The surface this binder covers is a long, largely hydrophobic stretch of the target, formed mainly by helices, with a short loop carrying an acidic side chain at one end. The target is a ribbon-helix-helix domain-containing protein from Clostridium.

Target sequence: MNPHVYLDDKLVESMDNFIKENNYKSRSEMISRAIEFFIDYNHNKKAGDFLAREVEAIMSGNVELVEKRLGNRFGKLLSDIAIQLGMLEQIMQSASDLSKDEISTYRKIAVDGIRNSQRIFRYEDLAK

The binder is a three-helix miniprotein of 69 residues.

Starting sequence: MSKNERLMELFGKLIPLLIKAKLGSEEEAKEAAREAIKVLEEMREIFEENGYSTKKIDALIEINRRKLQ

Folding the sequences together gives this model.
Amino acid sequence: MNPHVYLDDKLVESMDNFIKENNYKSRSEMISRAIEFFIDYNHNKKAGDFLAREVEAIMSGNVELVEKRLGNRFGKLLSDIAIQLGMLEQIMQSASDLSKDEISTYRKIAVDGIRNSQRIFRYEDLAK
Amino acid sequence: MSKNERLMELFGKLIPLLIKAKLGSEEEAKEAAREAIKVLEEMREIFEENGYSTKKIDALIEINRRKLQ
Repeated sequence: MNPHVYLDDKLVESMDNFIKENNYKSRSEMISRAIEFFIDYNHNKKAGDFLAREVEAIMSGNVELVEKRLGNRFGKLLSDIAIQLGMLEQIMQSASDLSKDEISTYRKIAVDGIRNSQRIFRYEDLAK
Repeated sequence: MSKNERLMELFGKLIPLLIKAKLGSEEEAKEAAREAIKVLEEMREIFEENGYSTKKIDALIEINRRKLQ
């Protein structure tokens, strides 16, 4: 397929310099790889954001809401996760001199790390 | 490092490990479960030293050990 696009002249110059500097074989090769990278990046970012949000909801006690949103198959998977994370939070609370605010802060930091970490699964796989 | 700072560090390490032990590929999930057990065992020692019950920690260790069977 040979689609046509508008590209600003200065952008094309920058692209051609980048192609030369990085030893791409053609504009088509570089553009194809750039499009694949951008699509993959956005899919993985959306999956990470989704997972972090659902894990945060579980840790905040909203397990039923998460199960209703995700359906039976992912509902079971997330219920298993919720059981273990709930146990972990109870363990931390039983150390009598830890504050609930400290526990909540570190939970949010660890959950936010999912947003920027390695790919676990695709968002479309979670929606099935 | 104080007891509380160490416990909070272990807590932060465990969250992604417990998630990956359920959502990762079979190999990644087993590796995450093994690492989670090591972190839980360290947490268990801190709890013993401070006179806290380890019963819930032991239960969580067992859940992750069964993942490895």

Binder helix 1 runs the length of the site, from target Asp97 and Leu98 in the loop, past Leu88 and Tyr106, to Leu77 and Phe121. Helices 2 and 3 cover the flank around target Gln84, Met87 and Ile91. All structures and binding effects here are calculated, and only experiments could confirm them.

Each mutant is built on the best design so far, the incumbent, and compared with it. Mutations are always in the binder, and the residues they contact belong to the target.

The first mutant combines Lys22Val, Leu23Phe, Tyr52Gly and Ile63Phe. In helix 1, Lys22 lies against Asp80 and Ile81, and Leu23 against Leu51, Leu77, Ile81 and Phe121. Tyr52, in a loop, touches Ala95 and hydrogen-bonds to Asp97, while Ile63 in helix 3 meets Gln84 and Met87. The mutant underperforms in silico. It has no reliable binding pose, so we cannot separate the cost of losing the tyrosine from that of the other changes.

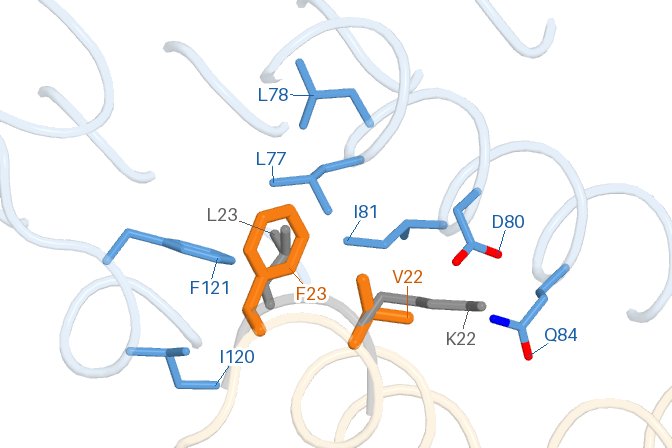
Leu23Phe and Lys22Val near target Leu77, Asp80, Ile81 and Phe121, with old side chains gray, new ones orange and target residues blue. Each close-up shows one of several predicted models, with close polar atoms joined by dashes; the text follows the consensus of the predictions, so the two can differ.

Next come Asn4Gln, Phe11Lys, Leu60Phe and Ile63Val. Asn4 touches Leu98, and Phe11 sits among Leu88, Met92, Ile103, Tyr106 and Arg107. On helix 3, Leu60 contacts Gln84, Met87, Leu88 and Ile91, with Ile63 sharing the first two. By the score, this mutant is far inferior. Its placement is uncertain, but a lysine in a mostly nonpolar pocket, beside an arginine, is a plausible liability.

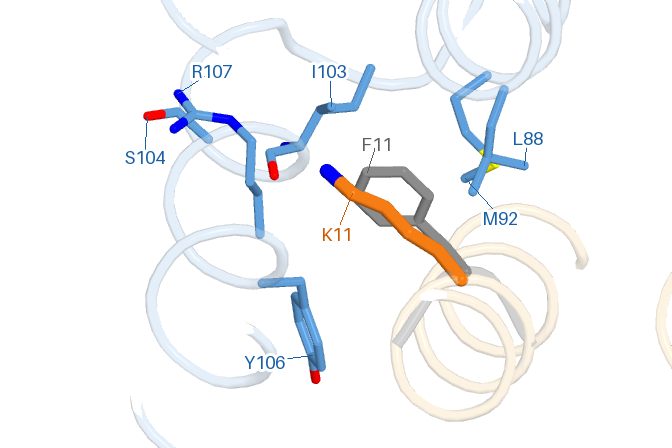
Phe11Lys, overlaid on the incumbent's pose, among target Leu88, Met92, Ile103, Tyr106 and Arg107.

Consider Ile15Thr, Ile19Lys, Leu23Ala and Leu60Val. Ile15 rests on Arg107 and Ala110, and Ile19 on Val55 and Leu85; Leu23 and Leu60 have the partners just described. The combination underperforms badly in silico and yields no dependable complex. Each mutation shrinks a hydrophobic side chain or makes it polar, so the losses probably accumulate.

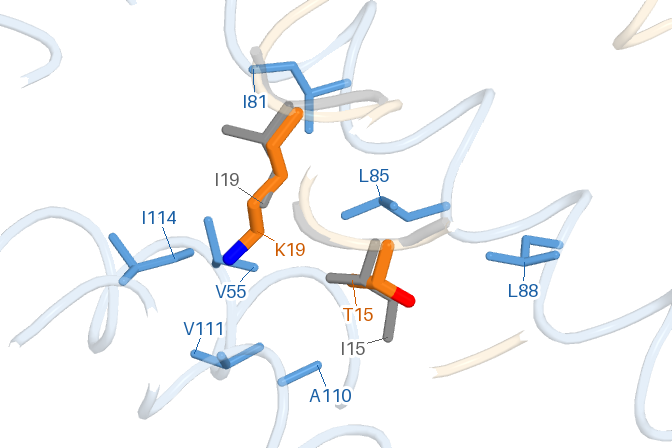
Ile15Thr and Ile19Lys, overlaid on the incumbent's pose, near target Val55, Leu85, Ala110 and Ile114.

Met8Leu changes a helix 1 residue that contacts Leu98, Ile103 and Tyr106. The mutant is superior by the score and becomes the incumbent. Leucine keeps those partners and adds Glu102, while binder Ile15 gains target Met59. Being similarly hydrophobic but less flexible than methionine, leucine may settle into this site at a lower cost.

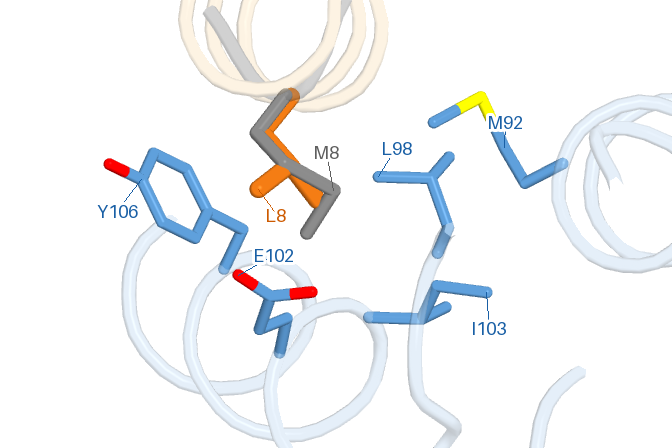
Met8Leu beside target Leu98, Glu102, Ile103 and Tyr106.

Phe11Tyr adds a hydroxyl to the ring surrounded by Met59, Leu88, Met92, Ile103, Tyr106 and Arg107. The result is roughly a tie, and the incumbent stays. Tyrosine preserves the packing and hydrogen-bonds to Glu89. Burying a hydroxyl means stripping away its water, and the new bond may only repay that cost.

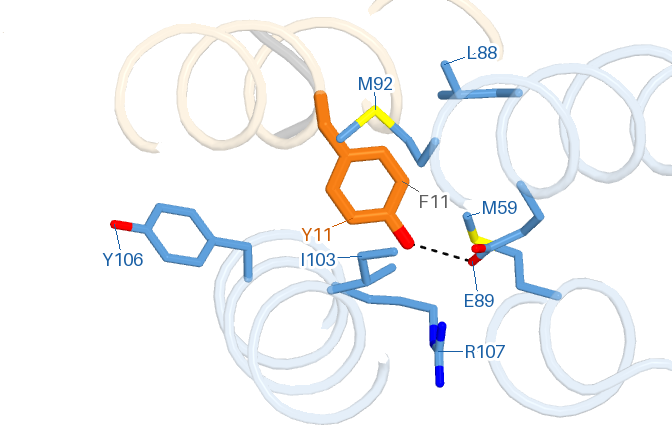
Phe11Tyr among target Met59, Leu88, Glu89, Met92 and Tyr106.

Now take Leu7Val, Leu14Met, Leu23Phe and Leu60Val. Leu7 touches Leu98 and Leu14 touches Leu88; Leu23 occupies the patch by Phe121, and Leu60 lies across Gln84, Met87 and Leu88. In silico, the mutant underperforms by a wide margin, with no trustworthy pose. All the replacements are hydrophobic, which suggests that shape matters too, including valine's poorer fit to a helix.

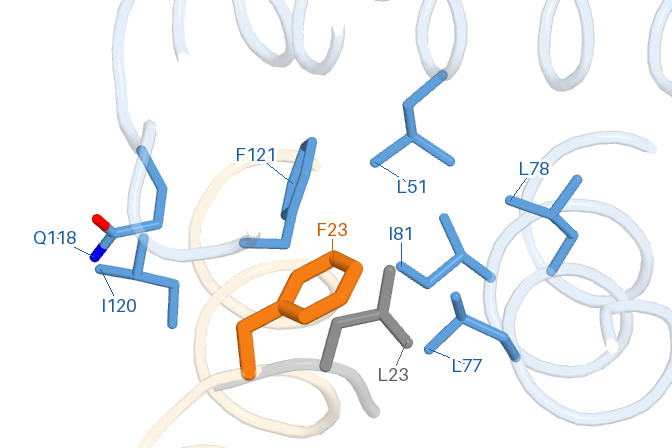
Leu23Phe near target Leu51, Leu77, Ile81 and Phe121.

Ile19Thr alters a single helix 1 side chain, which in this incumbent contacts Val55, Leu85 and Ile114. It proves far inferior by the score, and the binder can no longer be placed with confidence. Threonine branches like isoleucine but is smaller and carries a hydroxyl. Those nonpolar neighbors offer no side-chain hydrogen bond, so the site probably needs hydrocarbon bulk.

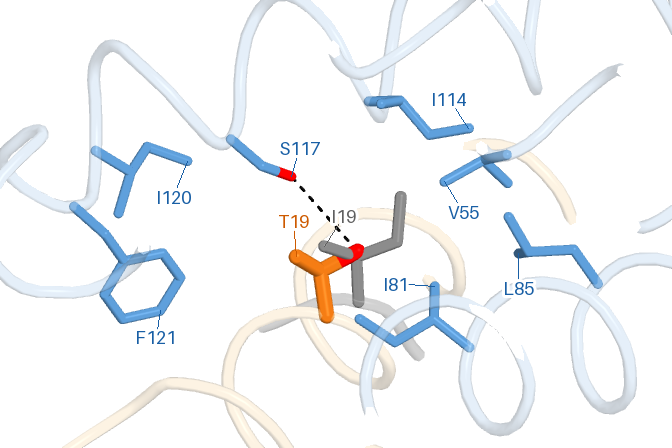
Ile19Thr near target Val55, Leu85 and Ile114.

Leu18Trp is paired with Ile57Thr. Leu18 in helix 1 leans on Leu85, and Ile57 in helix 3 on Ile91. The pair underperforms heavily in silico. No convincing pose emerges; tryptophan may crowd the interface, threonine may weaken the hydrophobic flank, or both.

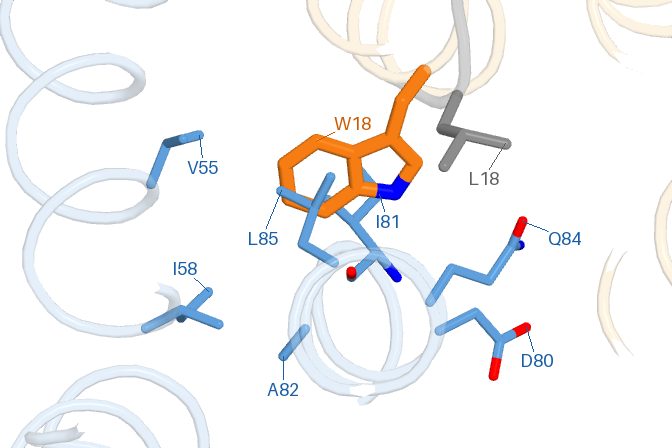
Leu18Trp, overlaid on the incumbent's pose, near target Ile81, Gln84 and Leu85.

Asn4Asp replaces an amide near the start of helix 1 that touches Leu98 and hydrogen-bonds to the backbone of Asp97. The score marks this mutant as inferior. Asp4 contacts Ser96, lacks that hydrogen bond and puts a negative charge near Asp97, so repulsion is a likely cause. Binder Lys3 trades its salt bridge to Asp97 for a bond to the Ala95 backbone. Binder Leu7 shifts from Leu98 to Met92, Leu8 loses Glu102, and Ile19 gains Ile81.

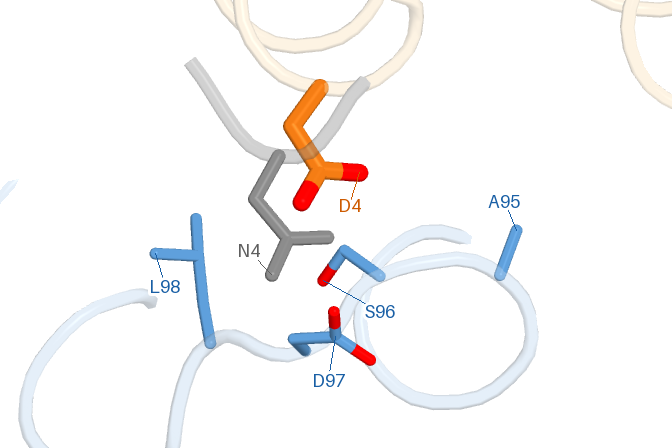
Asn4Asp beside target Ser96, Asp97 and Leu98.

Phe11Met, Leu18Lys, Ile19Tyr and Lys20Arg all fall in helix 1. Phe11 fills its pocket by Met92, Leu18 and Ile19 share Leu85, and Lys20 has no consistent partner. This set is far inferior by the score and gives no reliable pose. Removing the ring, introducing charge beside Leu85 and enlarging position 19 could each contribute.

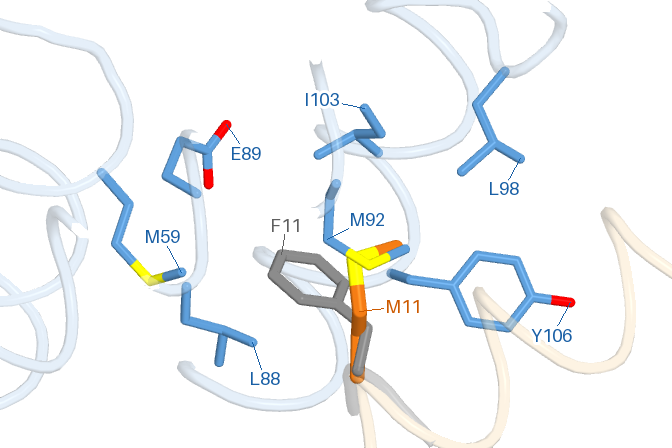
Phe11Met, overlaid on the incumbent's pose, among target Leu88, Met92, Ile103 and Tyr106.

Gly12Ala and Ala59Ile enlarge two small residues. Gly12 in helix 1 only grazes Ala110, and Ala59 in helix 3 hardly reaches Met87. The mutant outperforms the incumbent in silico and replaces it. Ala12 now packs against Tyr106, and Ile59 against Met87. Both plausibly fill spare room, and alanine favors a helix more than glycine does, but we cannot divide the credit.

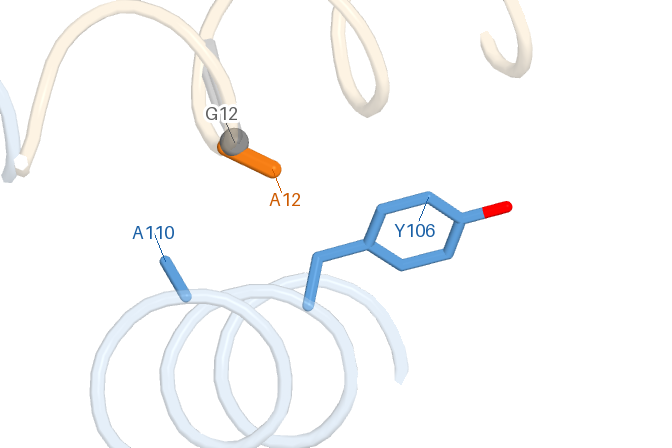
Gly12Ala beside target Tyr106 and Ala110.

Glu9Arg reverses the charge of a helix 1 residue that just brushes Tyr106. The score is essentially unchanged, so the incumbent is retained. Arginine makes the same marginal contact, suggesting that charge at this peripheral position matters little.

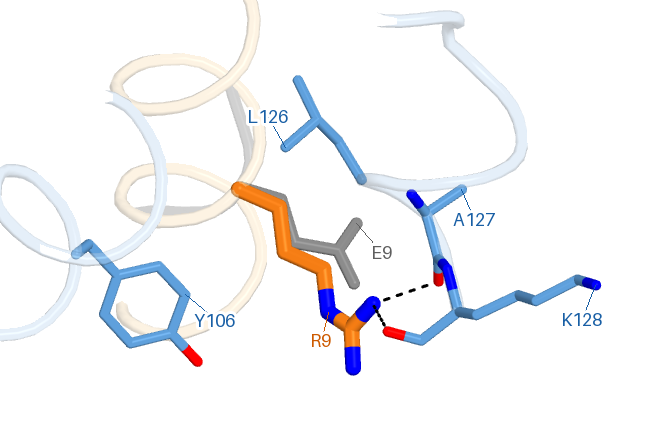
Glu9Arg near target Tyr106, Leu126 and Lys128.

Another mutant carries Ser2Thr, Leu14Ala, Lys22Ile and Gly24Ala. The loop residues Ser2 and Gly24 have no steady partners. Leu14 touches Leu88, while Lys22 lies against Asp80 and Ile81 and, in this incumbent, forms a salt bridge with Asp80. The mutant is superior by the score, and all four mutations carry forward.

Ile22 gives up the salt bridge but keeps both packing partners and adds Leu77. Ala14 still reaches Leu88, Ala24 skims Ile120, and Thr2 stays free. Elsewhere, binder Phe11, Ile19 and Met43 pick up contacts with target Glu89, Ile114 and Met92, respectively. Broader hydrophobic packing may outweigh the lost ion pair, although no mutation is tested alone.

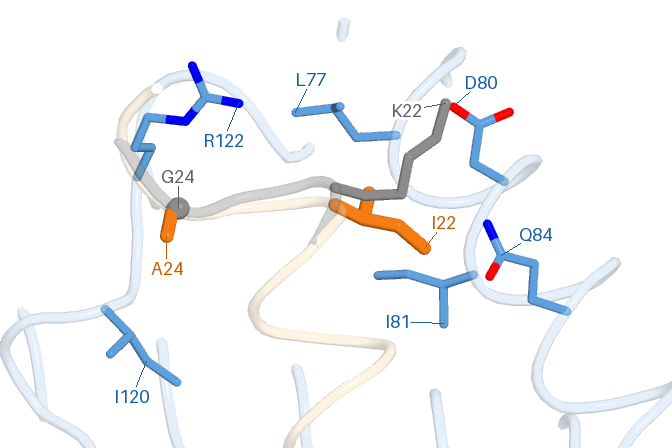
Lys22Ile and Gly24Ala near target Leu77, Asp80, Ile81 and Ile120.

Asn4Asp returns, this time with Tyr52Phe. Asn4 still touches Leu98 and bonds to the Asp97 backbone, while Tyr52 now contacts only Ala95. Together they underperform in silico. Phe52 keeps Ala95, whereas Asp4 packs against Asp97 and Leu98 without the hydrogen bond. The adjacent negative charges are the likelier cause, since Asn4Asp was also inferior on its own.

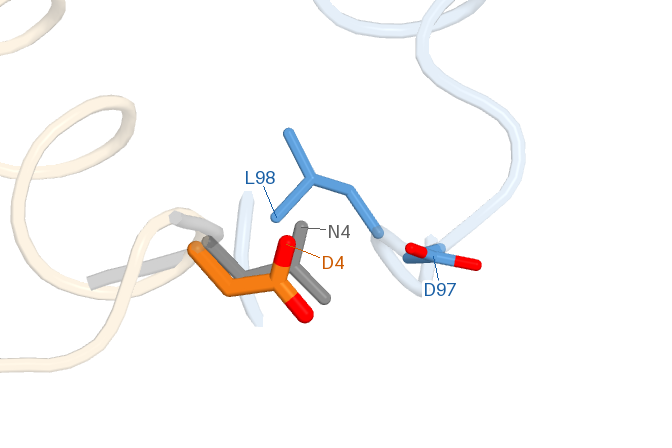
Asn4Asp beside target Asp97 and Leu98.

Turn to Leu7Gln, Leu23Met, Leu60Asp and Ile63Asn. Leu7 covers Leu98, and the patch around Leu23 now includes Leu126. Leu60 contacts Gln84, Met87 and Leu88, and Ile63 contacts Gln84. By the score the mutant is greatly inferior, and its binding mode is unresolved. Three hydrophobic side chains turn polar or charged, with aspartate beside Met87 and Leu88 a particular suspect.

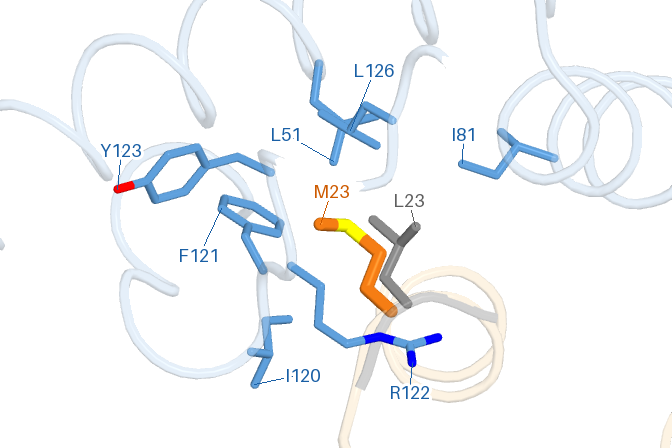
Leu23Met, overlaid on the incumbent's pose, near target Leu51, Ile81, Phe121 and Leu126.

Lys3Arg and Ile22Ser change opposite ends of helix 1. Lys3 forms a salt bridge with Asp97, and Ile22 spans Leu77, Asp80 and Ile81. This mutant underperforms the incumbent in silico. Arg3 maintains the salt bridge, but Ser22 reaches only Ile81, and binder Leu7 loses Leu98. Reduced packing at position 22 is a reasonable explanation, though the arginine may contribute.

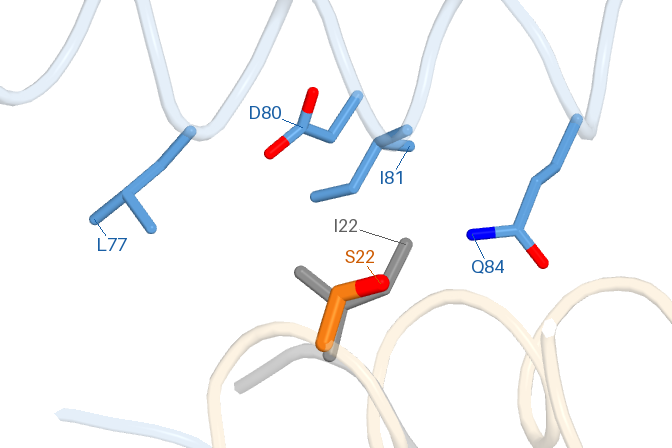
Ile22Ser near target Leu77, Asp80 and Ile81.

The best design overall therefore carries Ser2Thr, Met8Leu, Gly12Ala, Leu14Ala, Lys22Ile, Gly24Ala and Ala59Ile. It is far superior to the starting design by the score, and its interface is predicted with confidence.

Final sequence: MTKNERLLELFAKAIPLLIKAILASEEEAKEAAREAIKVLEEMREIFEENGYSTKKIDILIEINRRKLQ

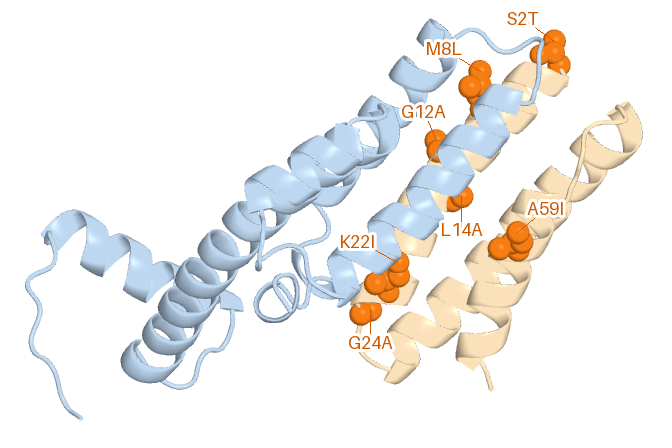
The final complex, with the target pale blue, the binder pale orange and side chains that differ from the start as orange spheres.

For this target, the predictions favor a continuous hydrophobic face on binder helix 1. That means leucine at position 8 against target Leu98 and Ile103, an aromatic ring at 11 by Met92 and Tyr106, and isoleucine at 19 against Val55, Leu85 and Ile114. Binder Leu7, Ile15, Leu18, Ile22 and Leu23 complete the face, while alanine is accommodated at 12 and 14. On the flank, binder Met43, Phe47, Ile57, Ile59 and Leu60 cover target Met87, Leu88, Ile91, Met92 and Ala95. Every mutant altering binder Leu23 or Leu60 is inferior, although neither is changed alone.

The favored polar contacts lie at the edges: a positive side chain at binder position 3 and a neutral amide at 4 for target Asp97, plus binder Asn64 bonding to target Gln84. The predictions argue most directly against an acid at position 4 and a small polar residue at 19. With less certainty, they also disfavor charges within the hydrophobic face and larger rings in place of its leucines.